# Shaping a minibinder against a PemK/MazF family toxin

The target is a type II toxin-antitoxin system PemK/MazF family toxin from Jiangella, or possibly one domain of it.

Target sequence: MNPGELWSLEDGNTRLVLSHPTYNASKANLVVTCPVVREPRSFQPFAVPISNGHVLADRLMTHPRHWLIEQRGELTDAELAAVHEHLSFLLDL

Starting design, a 66-residue minibinder: SYRERLERKLARTQRMYRLYSARLGGMIANYRRNPTEELRQAIESLRRFLQMSAIRIQQLIAELAS

A model of the two together, with the target as the first chain:
Amino acid sequence: MNPGELWSLEDGNTRLVLSHPTYNASKANLVVTCPVVREPRSFQPFAVPISNGHVLADRLMTHPRHWLIEQRGELTDAELAAVHEHLSFLLDL
Amino acid sequence: SYRERLERKLARTQRMYRLYSARLGGMIANYRRNPTEELRQAIESLRRFLQMSAIRIQQLIAELAS
């Protein structure tokens, strides 16, 4: 399980994996993800366009790894870089 | 160093400002084609966000000058 991967939850919603591979494999059994939506409902400056929707880069969640049940794809390098840029801006890095 | 961190923040904020400005331009073009209240409100919100980002840029420039 690697950052940039798109995974489904049991309810069919999609999450983008952001956490480092070492963290994802750790005994914590946690991951950090953002939701992926087709269209944001309202203005969201941190909605990052990707090929099949938008990453809500400000909606970070740390949750149990096992909530992620099926890999649905992976961002391109350019798409992940855009998400990282938005996250770095969000966190004042 | 503190100065190096400020320089990186300024550069990133300037890049994000340019990206959001381009997004605003696209939203305005969409509004001209399909003028909805929802899109009008989104445009106004992004304008306000850009105004605040411009203030942040000036603050970072001033901090680096001090």
């Amino acid at each position: 399980m690697n950052p940039g991967e798109l995974w489904s939850l049991e309810d069919g919603n999609t999450r983008l994996v952001l956490s480092h591979p070492t963290y994802n494999a750790s005994k914590a059994n946690l991951v950090v993800t953002c939701p992926v939506v087709r269209e944001p409902r309202s203005f969201q400056p941190f909605a990052v366009p990707i090929s099949n929707g938008h990453v809500l880069a400000d909606r970070l969640m740390t949750h149990p790894r096992h909530w992620l049940i099926e890999q649905r794809g992976e961002l391109t390098d350019a798409e992940l870089a855009a998400v990282h840029e938005h996250l770095s801006f969000l966190l004042d890095l | 160093s503190y100065r190096e961190r400020l320089e990186r923040k300024l550069a990133r904020t300037q890049r994000m400002y340019r990206l959001y400005s381009a997004r605003l331009g696209g939203m305005i073009a969409n509004y001209r084609r399909n003028p909805t209240e929802e899109l009008r409100q989104a445009i106004e919100s992004l304008r306000r966000f850009l105004q605040m980002s411009a203030i942040r840029i000036q603050q970072l420039i001033a901090e680096l000058a001090s």

The binder meets the target with two helices. From helix 1, Arg12 and Arg15 form salt bridges with Glu85 on a target helix, while Met16 rests against that helix's Glu85, His86 and Phe89. The binder's Tyr20 and Arg23 hydrogen-bond to the backbone of Pro45 in a target loop. From helix 2, Phe49 spans target Pro45, Phe46 and Phe89. Binder residues Lys9 and Arg56 both pair with Asp92 in another target loop.

Every structure and binding outcome here comes from computation, not from experiment. Each mutation is made in the binder, on the current lead, which at first is the starting design.

## Arg12 to Asn

Problem: What happens when Arg12 in helix 1 becomes a shorter, neutral Asn?

Solution: Computed binding goes down sharply. Arg12 pairs with target Glu85, lies against Ser88 and Phe89, and hydrogen-bonds to the Leu93 backbone. Asn makes only a hydrogen bond to the Glu85 backbone, probably too little to replace all that.

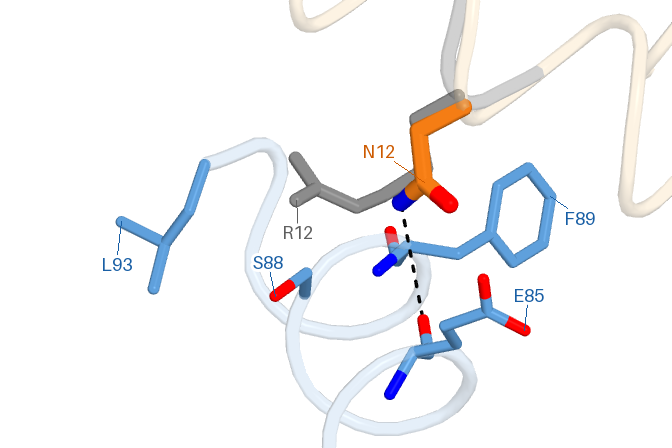
Arg12 to Asn, with the old side chain gray, the new one orange, and target Glu85, Ser88, Phe89 and Leu93 blue. Only one of the repeated predictions is pictured each time, with dashes for its possible hydrogen bonds; the text counts only contacts that most of the models share.

## Thr13 to Glu

Problem: Does helix 1 benefit from an acidic Glu in place of Thr13?

Solution: The modelled interface deteriorates. Both side chains contact target Phe89, but the binder's neighboring Arg12 loses its salt bridge to target Glu85. Added negative charge may suit this acidic surface poorly.

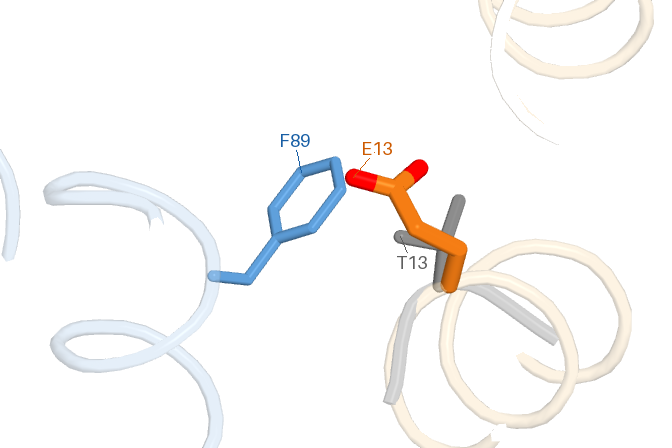
Thr13 to Glu beside target Phe89.

## Ser53 to Ala

Problem: What does changing Ser53 to Ala, removing a hydroxyl from helix 2, do?

Solution: Computed binding goes up, and this design becomes the current lead. Ser only grazes target Phe89 and Ala has no consistent contact, though binder Phe49 gains packing with target Phe43. Alanine's preference for helices may contribute.

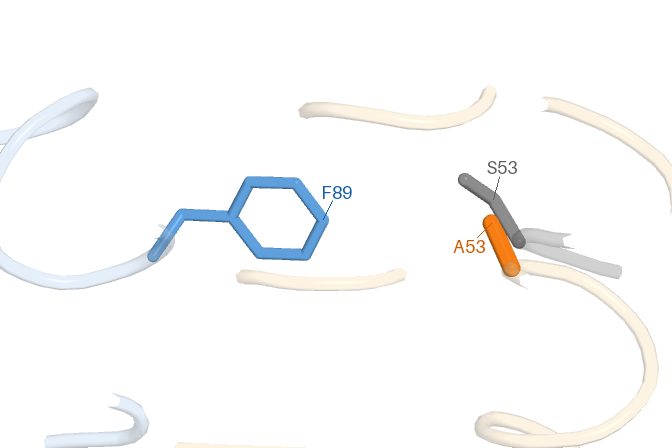
Ser53 to Ala near target Phe89.

## Arg23 to Tyr

Problem: Can an aromatic Tyr stand in for Arg23 in helix 1?

Solution: The mutation is expected to hurt. Arg23 hydrogen-bonds to the backbone of target Gln44 and Pro45, whereas Tyr finds no lasting partner. Binder Ser45 and Phe49 also lose contact with target Phe43, suggesting a looser hold on the loop.

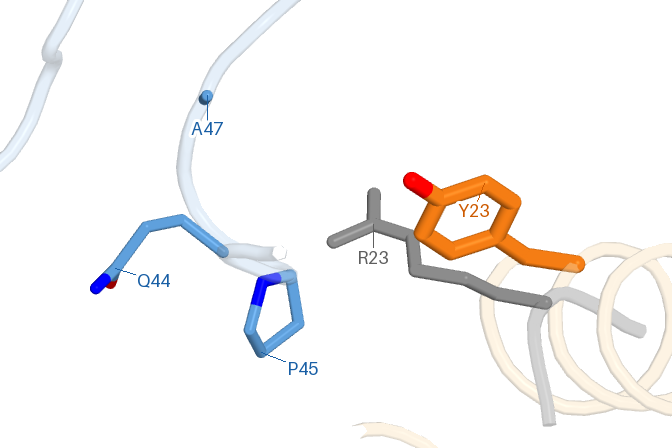
Arg23 to Tyr with target Gln44, Pro45 and Ala47.

## Ala42 to Thr

Problem: How does a larger, polar Thr fare in place of Ala42 in helix 2?

Solution: Computed binding falls. Packing against target Ser42 gives way to a hydrogen bond, while binder Leu46 and Phe49 lose contact with target Phe43. The lost nonpolar packing probably outweighs the new bond.

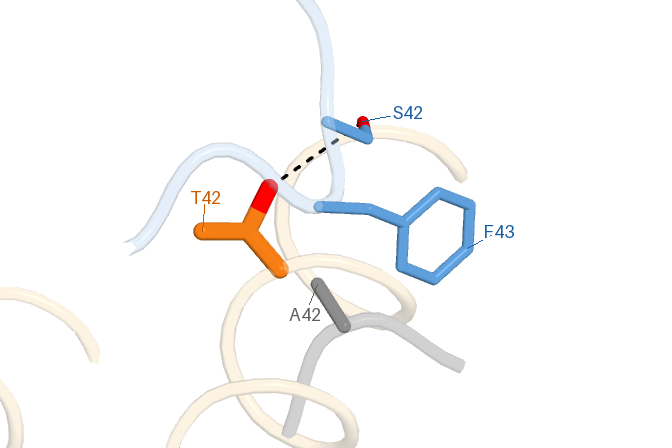
Ala42 to Thr beside target Ser42 and Phe43.

## Ser45 to Leu

Problem: What follows from changing Ser45 to Leu, a hydrophobic residue, in helix 2?

Solution: The modelled interface worsens. Ser contacts target Phe43, while Leu meets Pro45 and Phe46 instead. Binder Tyr20 trades its hydrogen bond and packing with target Pro45 for other contacts, so the extra bulk may disturb the loop's fit.

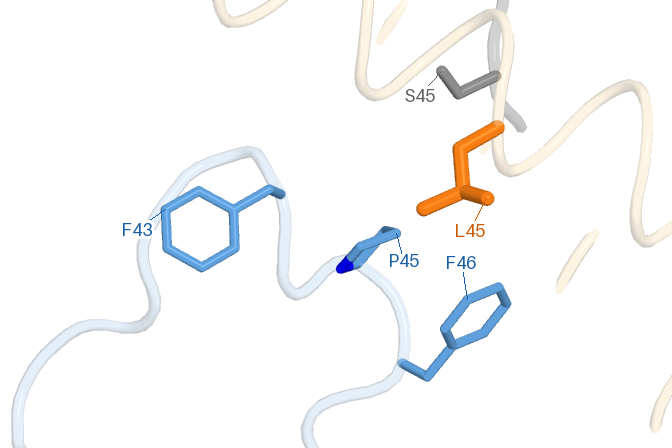
Ser45 to Leu with target Phe43, Pro45 and Phe46.

## Arg15 to Leu

Problem: Can a nonpolar Leu replace Arg15 in helix 1?

Solution: This is expected to hurt badly. Leu still touches target Glu85 but cannot form arginine's salt bridge with it. Charge pairing appears to matter more here than contact alone.

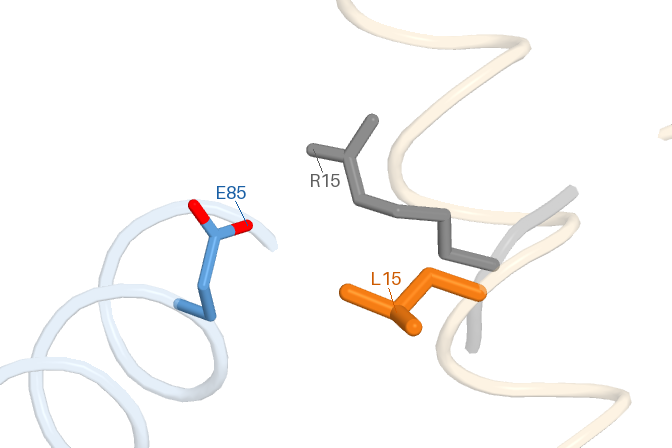
Arg15 to Leu beside target Glu85.

## Tyr20 to Ile

Problem: What is the effect of changing Tyr20 to Ile in helix 1?

Solution: Computed binding drops steeply. Ile keeps the packing with target Pro45 but loses the hydrogen bond to its backbone and the contact with Phe89. Tyrosine's long ring and hydroxyl seem to tie the target's loop and helix into one binding surface.

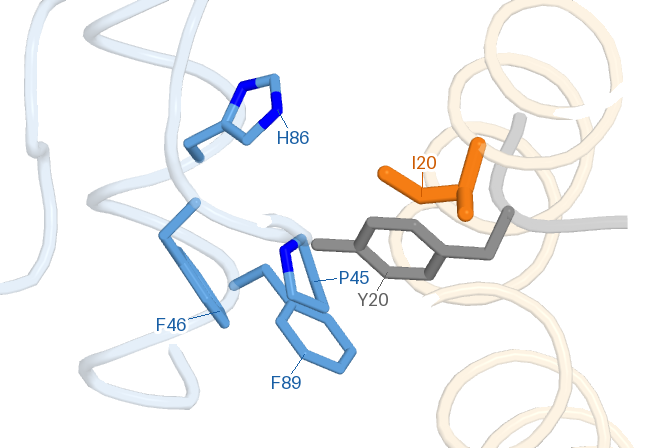
Tyr20 to Ile among target Pro45, Phe46, His86 and Phe89.

## Arg23 to Ile

Problem: Does a compact, branched Ile suit the place of Arg23?

Solution: The modelled interface deteriorates. Like Tyr, Ile gives up the hydrogen bonds to target Gln44 and Pro45, and binder Tyr20's new contacts do not compensate. Both results suggest a need for a long, flexible hydrogen-bond donor.

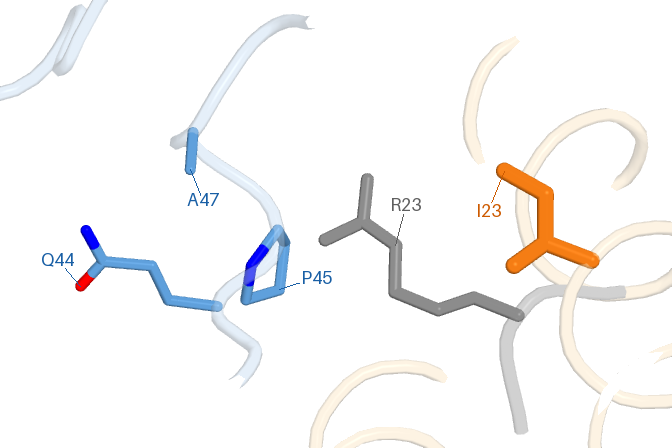
Arg23 to Ile with target Gln44, Pro45 and Ala47.

## Arg15 to Glu

Problem: What does a charge reversal, Arg15 to Glu, do?

Solution: It sends computed binding far down. The salt bridge with target Glu85 disappears, and the new Glu makes no stable contact. Repulsion may add to the cost, but the loss shared with Leu is the charge pair.

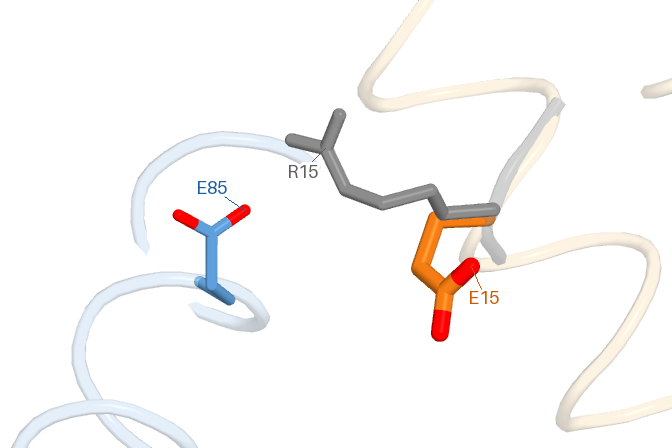
Arg15 to Glu near target Glu85.

## Thr13 to Lys

Problem: How does the design respond to a positive Lys in place of Thr13?

Solution: The modelled interface improves, and Lys13 joins Ala53 in the current lead. The position exchanges packing against target Phe89 for a salt bridge with Asp92, while binder Leu19 and Tyr20 gain contacts with target His86. Binder Lys9 and Arg12 lose their salt bridges, so the benefit probably reflects a wider rearrangement. The contrast with Glu suggests that positive charge suits this site.

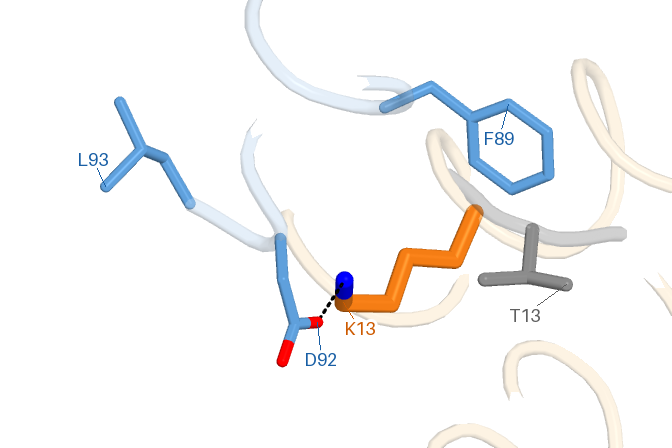
Thr13 to Lys with target Phe89, Asp92 and Leu93.

## Leu39 to Tyr

Problem: Is there anything to gain from Leu39 to Tyr, early in helix 2?

Solution: No, computed binding goes down. Tyr retains leucine's packing with target Ser42 and Phe43 and adds a hydrogen bond to Ser42. The contacts do not explain the decline.

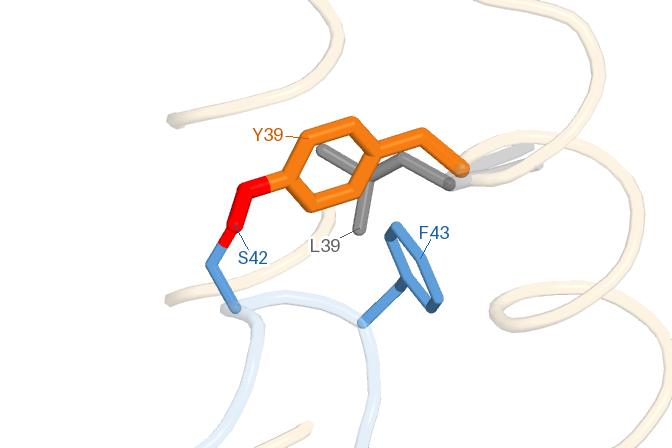
Leu39 to Tyr beside target Ser42 and Phe43.

## Arg56 to Val

Problem: What happens when Arg56, late in helix 2, becomes Val?

Solution: The change is expected to hurt. Arg lies against target Asp92 and forms a salt bridge with it, while the short, uncharged Val scarcely reaches it. Binder Lys13 apparently does not make this pairing redundant.

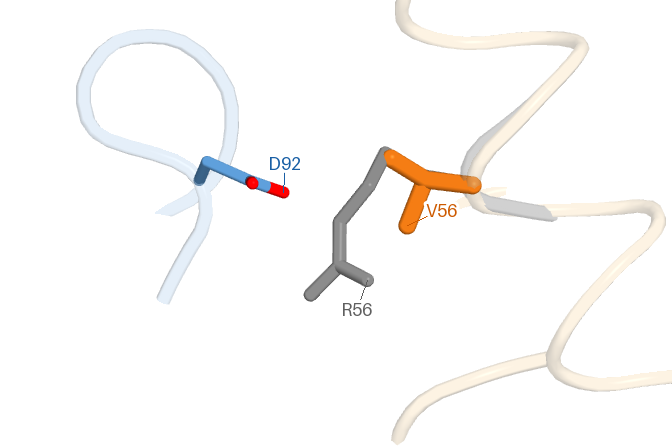
Arg56 to Val near target Asp92.

## Leu39 to Phe

Problem: How does Leu39 to Phe, a ring without a hydroxyl, fare?

Solution: The modelled interface worsens, although packing with target Ser42 and Phe43 persists and binder Met27 gains contact with that Phe43. Both aromatic replacements may fit less comfortably than Leu, but the contacts show no cause.

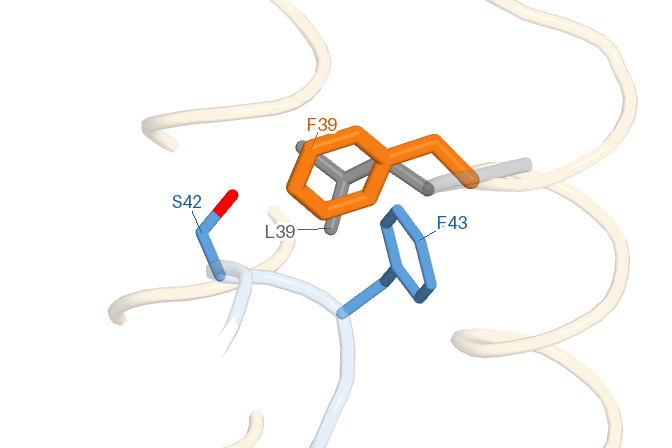
Leu39 to Phe beside target Ser42 and Phe43.

## Arg12 to Ser

Problem: What does a small, polar Ser do in place of Arg12?

Solution: Computed binding rises, and Ser12 is carried into the current lead. In the Lys13 background, Arg12 only brushes target Glu85, whereas Ser hydrogen-bonds to it. The earlier Asn replaced a well-engaged arginine, so the opposite outcomes may owe as much to context as to the replacement.

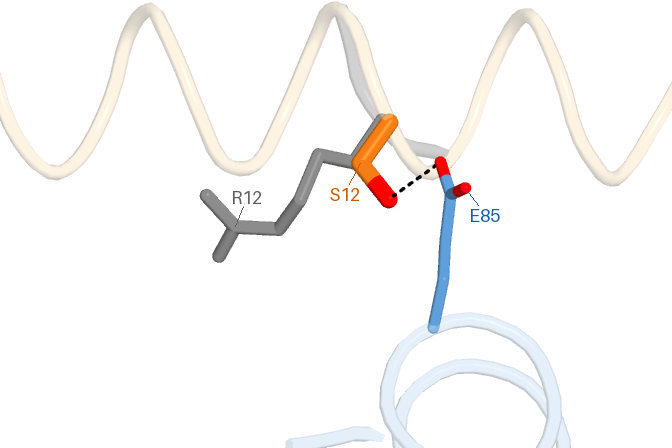
Arg12 to Ser beside target Glu85.

## Phe49 to Val

Problem: Can a smaller Val do the work of Phe49 in helix 2?

Solution: The modelled interface deteriorates. Phe nestles among target Phe46, Phe89 and Leu90, while Val only skims the two rings. It probably leaves this hydrophobic patch underfilled.

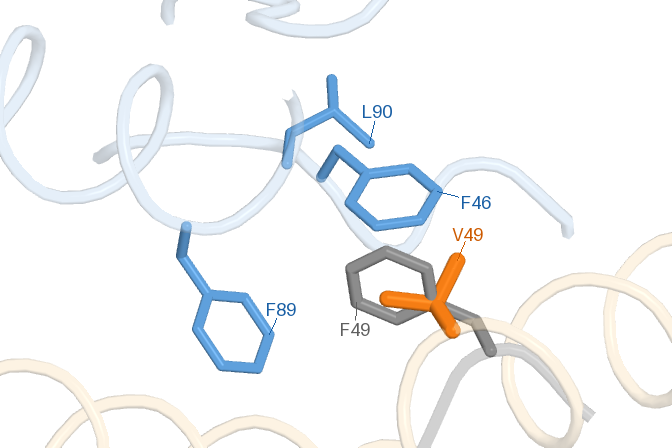
Phe49 to Val among target Phe46, Phe89 and Leu90.

## Met27 to Val

Problem: What comes of Met27 to Val, late in helix 1?

Solution: Computed binding declines. Met rests against target Pro45, which Val hardly reaches, and binder Leu50 loses contact with target Phe89. Methionine's length seems useful here.

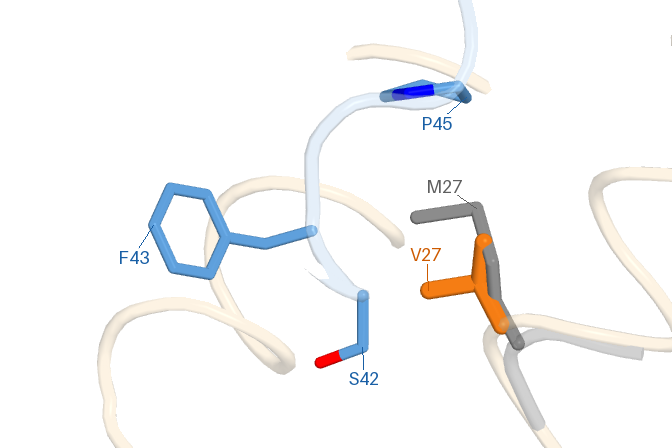
Met27 to Val with target Ser42, Phe43 and Pro45.

## Tyr17 to Phe

Problem: Does Tyr17 to Phe, which removes a hydroxyl from helix 1, matter?

Solution: Computed binding is essentially unchanged, and the current lead keeps Tyr. Either ring makes only glancing contact with target Phe89, so the hydroxyl likely contributes little.

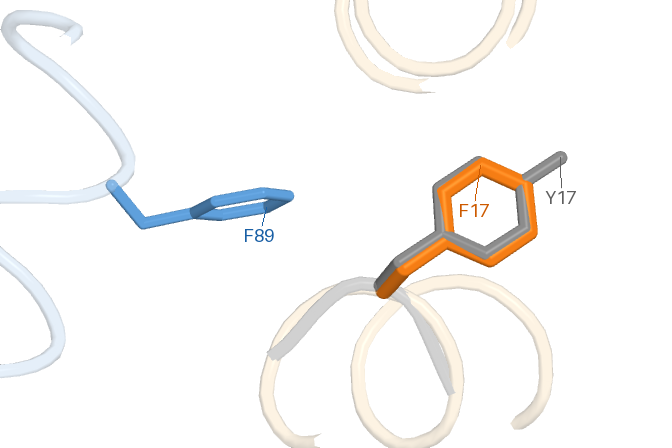
Tyr17 to Phe near target Phe89.

## The final design and what this target wants

The best design combines Ser53 to Ala, Thr13 to Lys and Arg12 to Ser. Its computed binding is far better than that of the starting design, and its interface is predicted with confidence.

Final sequence: SYRERLERKLASKQRMYRLYSARLGGMIANYRRNPTEELRQAIESLRRFLQMAAIRIQQLIAELAS

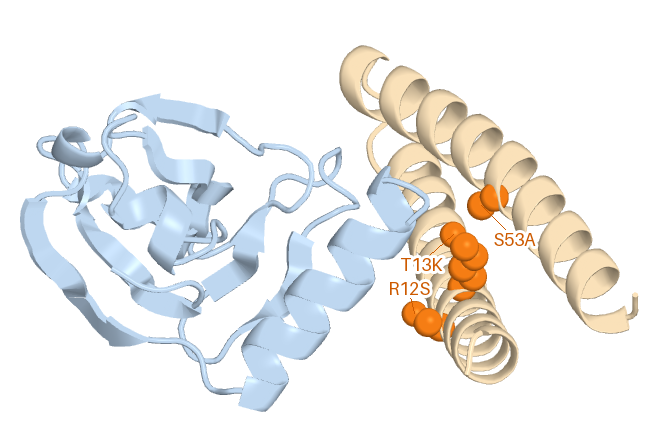
The final complex, with the target pale blue, the binder pale orange, and binder Ser12, Lys13 and Ala53 as orange spheres.

The predictions favor positive partners for the target's acidic residues: binder Arg15 for target Glu85, and binder Lys13 and Arg56 for target Asp92. With Lys13 present, a small hydrogen-bonding Ser suits binder position 12.

They also favor substantial hydrophobic side chains around target Phe46, His86, Phe89 and Leu90. The binder's Met16, Tyr20 and Phe49 cover this patch, with Tyr20 now hydrogen-bonding to target His86 and the small Ala53 resting against target Phe89. Along the target loop from Ser42 to Ala47, the preferred binder residues are Arg23 for backbone hydrogen bonds, Met27 for reach, Leu39 for aliphatic packing, and small side chains at 42 and 45.

In the binder, the models argue against acidic residues at 13 or 15, losing arginine at 15, 23 or 56, shrinking 20, 27 or 49, and aromatic rings at 39. An added contact does not guarantee a predicted gain, and a position can be worth revisiting once its neighbors change.